# Fitting a nanobody to cobyric acid synthase

A glutamate on a β-strand marks this site, its charged side chain sharing the surface with leucine, isoleucine and tyrosine neighbours. It belongs to the target, the cobBQ-type GATase domain of cobyric acid synthase from Thermodesulfovibrio yellowstonii. Every structure and binding effect described here is inferred by computation, not observed in an experiment.

Target sequence: PVKIVVLRLRYISNFNDFEPLRFEPDTELMYSLKKEDLLSADIIIIPGSKKTFEDLKLLRELKIDQTLRELAKNGVEIIGICGGFQMLGEKLIDPYMVESSLREFDGIGLLPVETLFYPEKITTQVEGCLCSEPSIKITGYEIHKGITYGHLGLFKITRTSMNQTLFDGIVCGNVWGTYIHGIFESDSL

Starting nanobody: QVQLQESGGGLVQPGGSLRLSCAASGFTFSTYAMSWVRQAPGEGREWVSYILPVTGRSYYADSVKGRFTIARDNVKNTLYLLMDSLKSDDTAVYYCARVRYDSNPPRNVDGIDVWGQGTQVTVSS

Predicted structure:
């Protein structure tokens, strides 16, 4: 069976994102921050967070950021969703102090992206496709306060409430991230 | 108000170099991704390069990789494009462009909300 560990963040959001994975044949899904569980995982998912900076601090205190960097080198698949995607980047910048009293914070550094936090929240349904295989369609939604900058191109999406088309997400080796909630419910993905 | 003003264009021989500058005013320059876009005679606008606001990571169109360097100075609120090994195909009006805050850096022109006036670069012998 494929072992999937979702990091059990202190301020985890959107618990529903990963429930479809419980029903996949040959998968084991668990929520944990224990190093032994991470070391045995085939896939590690960093979920969304209600307090991204606080949860990133927690991961640093527990040395999980170091463990994730080592596991990525060894070929373990690492996925970040929303706040988790933000944490995987190189820098998180909060110039308006939306998330924390700090103006900036170093990310885990596994993806070549940076995130700036803004007071306004983006909330929209999205539809789109996988850039590498456009016949694979996705649907879902965004709900977040940051904008992630980088050479994005995992998904090409349309924000249906704004009729806005843009790229989302990035893949770097066995590490990838996206803002799209609900992607694990897609029949084709 | 929000303004982008380019300078540094001119006539140059093939193989030559130019440095374009773009003075930004009226907004918090250091929080925006910035881009260079060019338009050759009779052509549409072509994305050239963009640069991230904080780390300064830079990305280039295939046609200019290895010859052009984008840079920014967040203290002076200035964007630069250093162009080396210029070819006749590089002849165009070059525009400084601000990426909209709620958009990714574009590989086209769709996510740009502020344009400069443009500066002419002519590569001719």
């Amino acid at each position: 069976p494929v072992k999937i560990v979702v990091l059990r963040l202190r301020y985890i959001s959107n618990f529903n994102d990963f429930e479809p994975l419980r029903f996949e044949p040959d998968t084991e899904l668990m929520y944990s921050l224990k190093k032994e569980d991470l070391l045995s995982a085939d896939i590690i998912i960093i979920p969304g967070s209600k307090k991204t900076f606080e949860d990133l601090k927690l991961l640093r205190e527990l040395k999980i950021d170091q463990t994730l960097r080592e596991l990525a080198k060894n070929g373990v698949e690492i996925i970040g969703i929303c706040g988790g995607f933000q944490m995987l980047g190189e820098k998180l910048i909060d110039p308006y102090m939306v998330e924390s009293s700090l103006r900036e914070f170093d990310g885990i550094g596994l993806l070549p992206v940076e995130t700036l936090f803004y007071p306004e929240k983006i909330t929209t349904q999205v539809e789109g496709c996988l850039c590498s295989e456009p016949s694979i369609k996705i649907t879902g939604y965004e709900i977040h306060k940051g904008i992630t900058y980088g050479h994005l191109g995992l998904f090409k999406i349309t924000r249906t409430s704004m009729n806005q088309t843009l790229f989302d997400g990035i893949v770097c080796g066995n590490v990838w991230g996206t803002y799209i909630h609900g992607i694990f419910e897609s029949d084709s993905l | 108000q929000v303004q982008l003003q380019e300078s540094g264009g001119g006539l140059v021989q093939p193989g030559g170099s130019l440095r374009l500058s773009c003075a930004a005013s009226g907004f918090t320059f250091s929080t925006y991704a910035m881009s260079w876009v060019r338009q050759a005679p009779g052509e549409g606008r072509e994305w050239v390069s963009y640069i991230l606001p904080v780390t300064g990571r830079s990305y280039y169109a295939d046609s200019v990789k290895g010859r052009f360097t984008i840079a920014r100075d967040n203290v002076k609120n200035t964007l630069y494009l250093l162009m080396d090994s210029l070819k006749s195909d590089d002849t165009a009006v070059y525009y400084c462009a601000r990426v909209r805050y709620d958009s990714n850096p574009p590989r086209n022109v769709d996510g740009i909300d502020v344009w400069g006036q443009g500066t002419q670069v002519t590569v001719s012998s």

Numbering runs sequentially along each chain, without an antibody scheme. The glutamate is Glu114, and the binder's CDR2 loop hydrogen-bonds to it. CDR1 meets target Leu116, while CDR3 spreads across target Tyr118, Tyr149, His151 and Phe167. Each candidate is built from the reference, the best design so far, and compared with it.

## P53L, R57L, P106H and N108G

Together, P53L, R57L, P106H and N108G score above the starting design, and this candidate becomes the reference. In CDR2, Leu53 keeps the proline's contacts with target Leu116 and Tyr149, reaches Ile93, and makes a backbone hydrogen bond to Glu114. Unlike proline, leucine has a backbone NH to donate. Binder Leu57 trades a salt bridge with target Glu90 for packing against it, keeps Pro112 and adds Val113.

In CDR3, His106 only grazes the target, and position 108 stays out of contact. CDR2 looks the likelier source of the gain, but no swap is isolated.

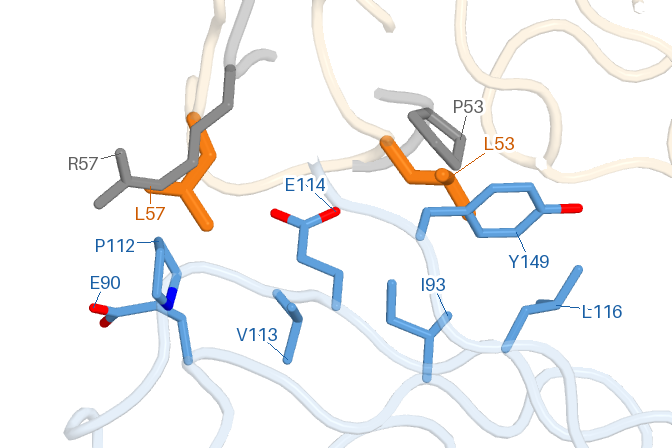
P53L and R57L near target Glu90, Ile93, Glu114 and Tyr149, with old side chains gray, new ones orange and target residues blue. The close-ups each come from a single predicted structure, whose polar contacts are dashed; the description keeps to bonds found in a majority of the models.

## Y59L

Y59L scores level with the reference and is not kept. The CDR2 tyrosine lies against target His151 and hydrogen-bonds to the backbone of Pro112. Leucine preserves only the packing, so that bond appears dispensable here.

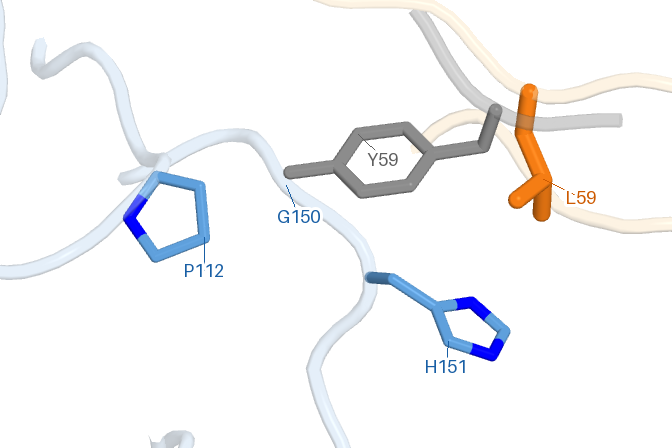
Y59L beside target Pro112, Gly150 and His151.

## L52F, L57R, Y101R and H106P

The candidate with L52F, L57R, Y101R and H106P scores below the reference and is dropped. Binder positions 52 and 57 both lose target Val113, although Arg57 recovers the Glu90 salt bridge. In CDR3, Arg101 hydrogen-bonds to target Tyr96 and Tyr118 but gives up Leu116, Ile147 and Tyr149, and binder Pro106 makes no lasting contact. Thinner nonpolar packing may be the cost, though the blame cannot be divided.

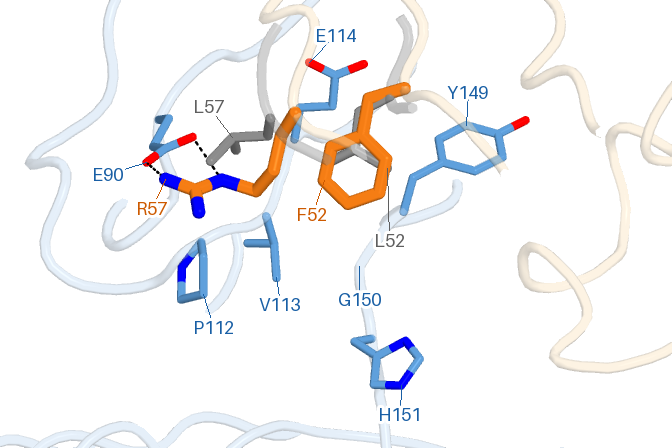
L52F and L57R among target Glu90, Val113, Glu114 and Tyr149.

## L57R and H106E

Pairing L57R with H106E scores about even with the reference, which stands. Arg57 again exchanges target Val113 for the Glu90 salt bridge. Binder Glu106 rests on target Leu166 and Phe167, whereas histidine only brushes His151 and Leu152. Either both swaps matter little or their effects cancel.

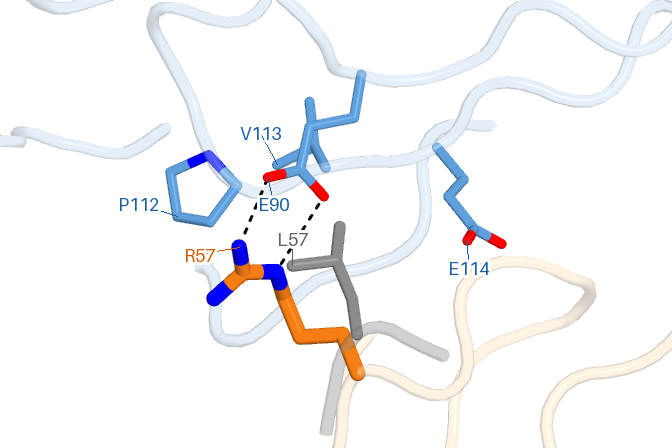
L57R next to target Glu90, Pro112, Val113 and Glu114.

## H106Q

Alone, H106Q scores neither above nor below the reference, so histidine stays. Glutamine finds target Phe167, while neighbouring binder Arg107 lets go of target His151. This part of CDR3 seems able to redistribute its contacts with little net effect.

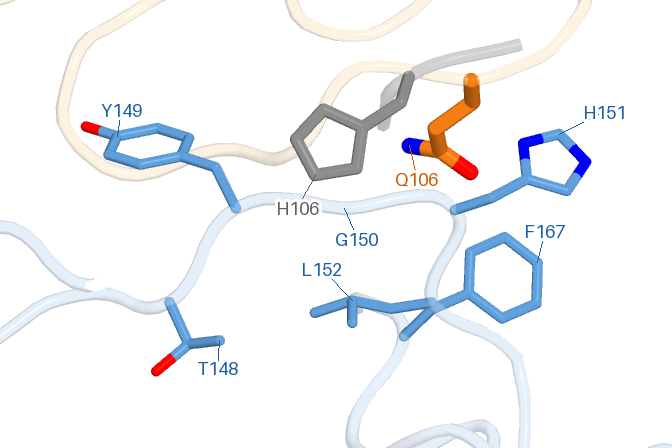
H106Q near target His151, Leu152 and Phe167.

## R107Q

R107Q scores slightly above the reference and is carried forward. The CDR3 arginine leans on target His151 and hydrogen-bonds to it, whereas glutamine bonds to the backbone of Thr165. In the new model, binder His106 takes over at target His151 and also engages Leu152 and Phe167, and binder Ala33 meets target Tyr149. The small gain may come from this resettling around a shorter, neutral side chain.

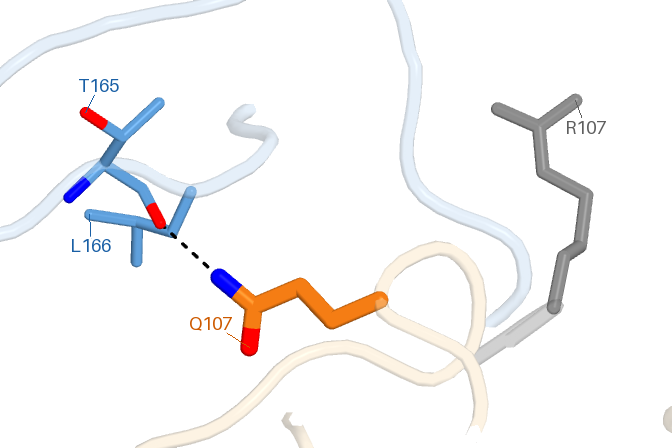
R107Q by target Thr165 and Leu166, with the old binder overlaid on the new pose.

## T31L, A33S, L53P and H106P

With T31L, A33S, L53P and H106P, the candidate scores on a par with the reference and is set aside. In CDR1, Leu31 adds target Pro95 to its Leu116 contact, while Ser33 only skims target Tyr149. Binder Pro53 loses target Ile93, Leu116, Tyr149 and the backbone bond to Glu114, and binder Pro106 disengages. New hydrogen bonds from binder Tyr50 to target His151 may compensate, but the contacts do not really explain the tie.

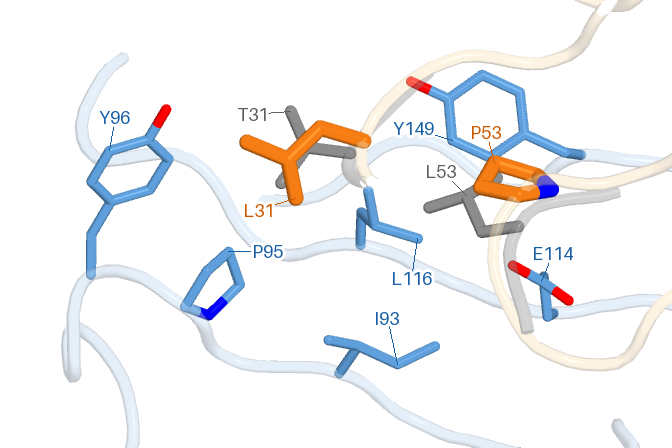
L53P and T31L among target Ile93, Pro95, Leu116 and Tyr149.

## L57R and H106P

Combining L57R and H106P scores below the reference, and neither is kept. Arg57 makes its usual exchange of target Val113 for the salt bridge, and binder Leu52 loses Val113 too. Pro106 still touches target His151 but lacks the histidine's hydrogen bonds and its contact with Phe167. Each swap has also appeared in a level candidate, so the penalty may depend on the pairing or its surroundings.

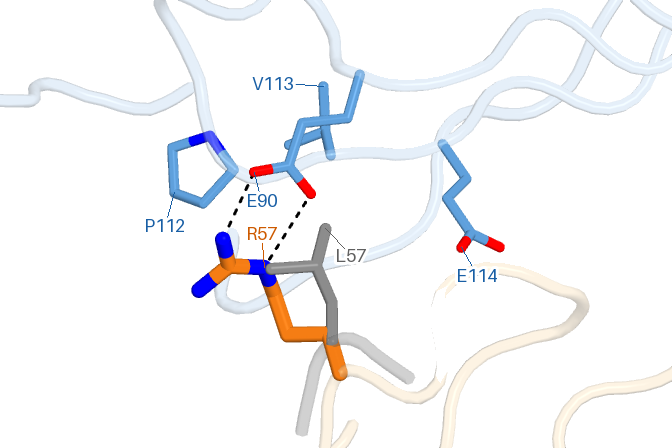
L57R with target Glu90, Pro112, Val113 and Glu114.

## Y101R and P105L

Y101R and P105L, both in CDR3, score slightly above the reference and are adopted. Arg101 leaves target Ile147, stays against Tyr118, and hydrogen-bonds to Tyr96 and Tyr118. Arginine suits such a pair, with a stem that can lie along a ring and a tip that donates to hydroxyls. Binder position 105 moves from target His151 to Tyr149, a good nonpolar partner for leucine. Either swap could supply the gain.

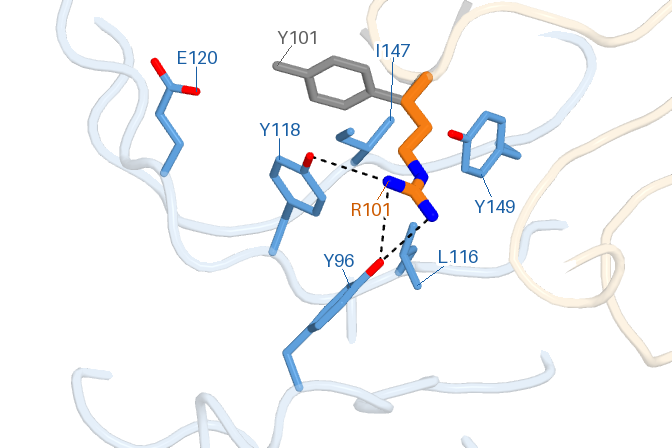
Y101R among target Tyr96, Tyr118 and Ile147.

## V54N, R101L, L105I and H106Y

The set V54N, R101L, L105I and H106Y scores far below the reference and is discarded. The binder cannot be placed reliably, so only the old contacts offer clues. Asparagine puts a polar amide where CDR2 Val54 sits against target Lys91 and Ile93, and a leucine side chain cannot reproduce the hydrogen bonds of binder Arg101. The other swaps could disturb the fit at target Tyr149 and His151.

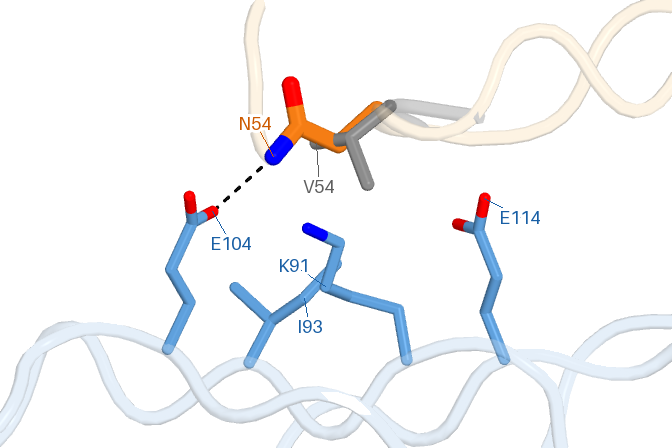
V54N near target Lys91, Ile93, Glu104 and Glu114.

## T55N

The single swap T55N scores below the reference, so threonine remains. In CDR2, Thr55 nestles against target Lys91 and Glu114, bonding to the glutamate through both backbone and side chain. Asparagine holds none of this, and adjacent binder Val54 loses its packing as well. Polarity alone seems insufficient, probably because the compact threonine places its hydroxyl just where the glutamate can accept it.

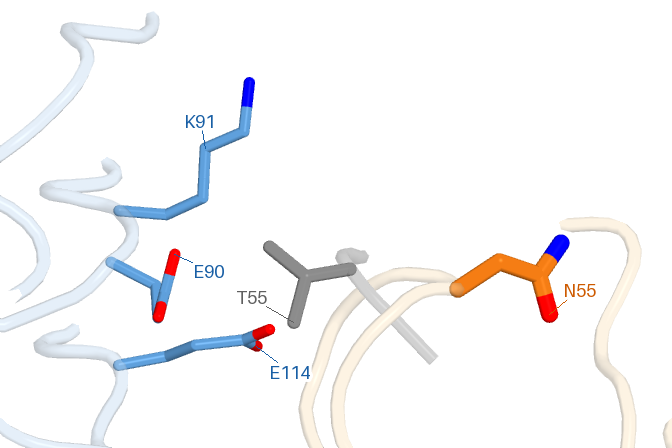
T55N beside target Glu90, Lys91 and Glu114.

## T31V

With T31V in CDR1, the design scores slightly below the reference and is not retained. Valine replaces a hydroxyl with a methyl and touches target Leu116 as before. The small cost may be indirect, since binder Ala33 loses target Tyr149 and binder Arg101 loses its bond to target Tyr96.

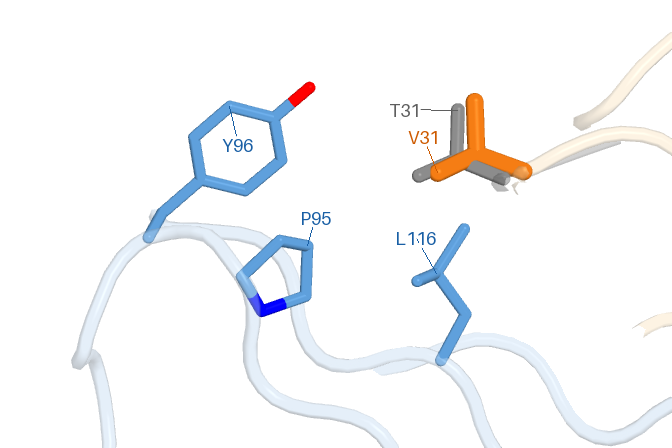
T31V near target Pro95, Tyr96 and Leu116.

## L52K, L57F, R101I and N104L

A candidate carrying L52K, L57F, R101I and N104L scores far below the reference and goes no further. No dependable pose emerges. Lysine brings a charge to where binder Leu52 fits against target Val113, Glu114, Tyr149 and Gly150, and phenylalanine adds bulk at binder position 57. The CDR3 swaps remove polar groups that bond to target Tyr96, Tyr118 and the Phe167 backbone. Any of these could contribute.

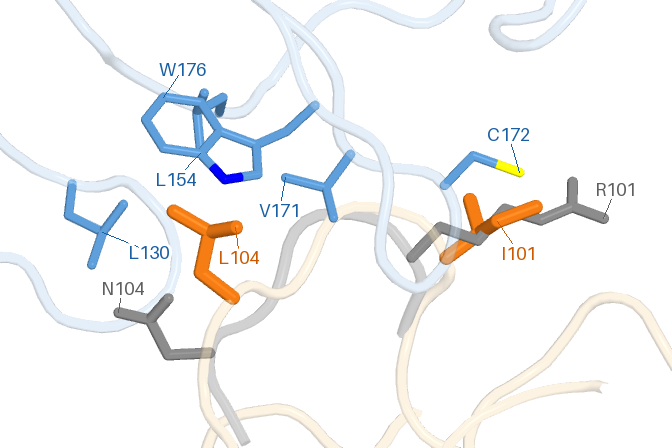
N104L and R101I with target Leu130, Leu154, Val171 and Trp176, the old binder overlaid on the new pose.

## L52F, L53P, H106N and G111Q

Taken together, L52F, L53P, H106N and G111Q score far below the reference, which is unchanged. The pose is too uncertain to read. The swaps replace both CDR2 leucines that lie on target Tyr149, the histidine facing target His151, and a CDR3 glycine outside the interface. Pro53 is tolerated in an earlier candidate, so it is unlikely to be the whole explanation.

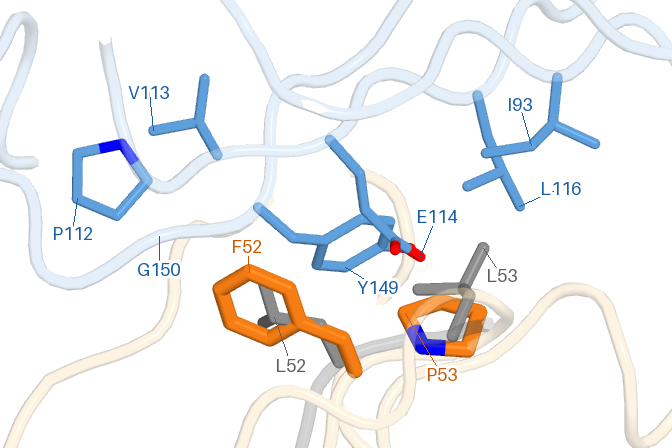
L52F and L53P among target Ile93, Val113, Glu114 and Tyr149.

## S58T

S58T scores far below the reference and is rejected. Neither residue at this CDR2 position makes steady contact with the target. Elsewhere, binder Leu52 loses target Gly150, and binder Arg101 and Asn104 lose hydrogen bonds to target Tyr118 and Phe167, though other contacts form. A branched side chain might shift the loop, but the contacts do not account for so large a drop.

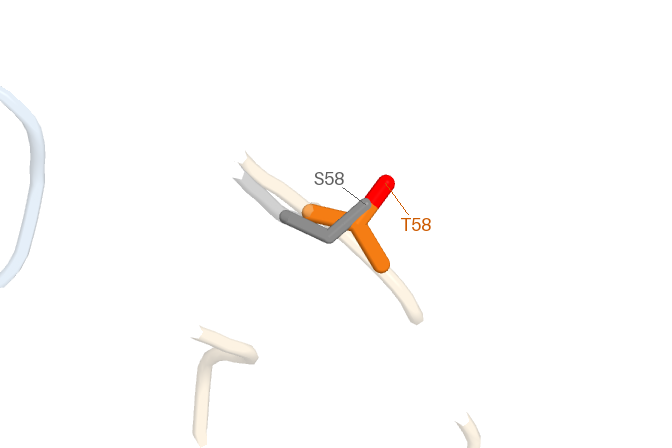
S58T, with no target residue near enough to draw.

## The final design and what this target wants

The best design is the one reached with Y101R and P105L, which also carries P53L, R57L, P106H, R107Q and N108G. It scores far above the start, and its interface is predicted with moderate confidence.

Final sequence: QVQLQESGGGLVQPGGSLRLSCAASGFTFSTYAMSWVRQAPGEGREWVSYILLVTGLSYYADSVKGRFTIARDNVKNTLYLLMDSLKSDDTAVYYCARVRRDSNLHQGVDGIDVWGQGTQVTVSS

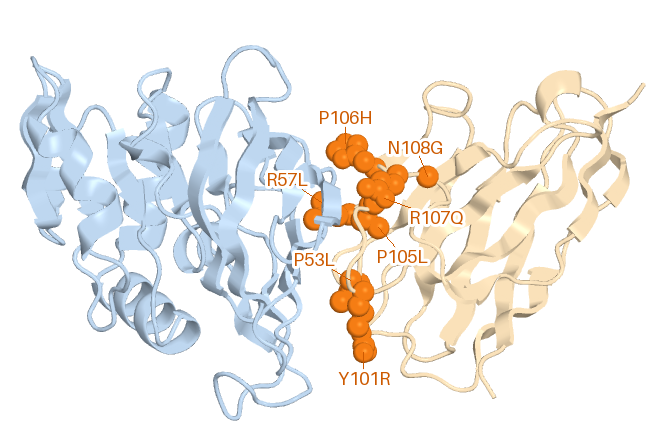
The final complex, with the target pale blue, the binder pale orange and side chains that differ from the start as orange spheres.

The predictions favor a CDR2 that offers target Glu114 backbone hydrogen bonds from positions 53 to 55 and a threonine hydroxyl at 55. Around these, aliphatic side chains at binder positions 52, 53, 54 and 57 cover target Ile93, Val113, Leu116 and Tyr149. In CDR3, they favor arginine at 101 for target Tyr96 and Tyr118, leucine at 105 for Tyr149, and polar residues at 104 and 106 around His151 and Phe167, although most of this evidence comes from grouped swaps.

Single swaps support glutamine over arginine at binder position 107, modestly, and show that 59 accepts leucine. They argue against asparagine at 55, mildly against valine at 31, and strongly against threonine at 58, even though it lies outside the interface. The predictions also disfavor pairing Arg57 with Pro106, and combinations that put polar residues into the nonpolar CDR2 patch while stripping hydrogen-bonding groups from CDR3.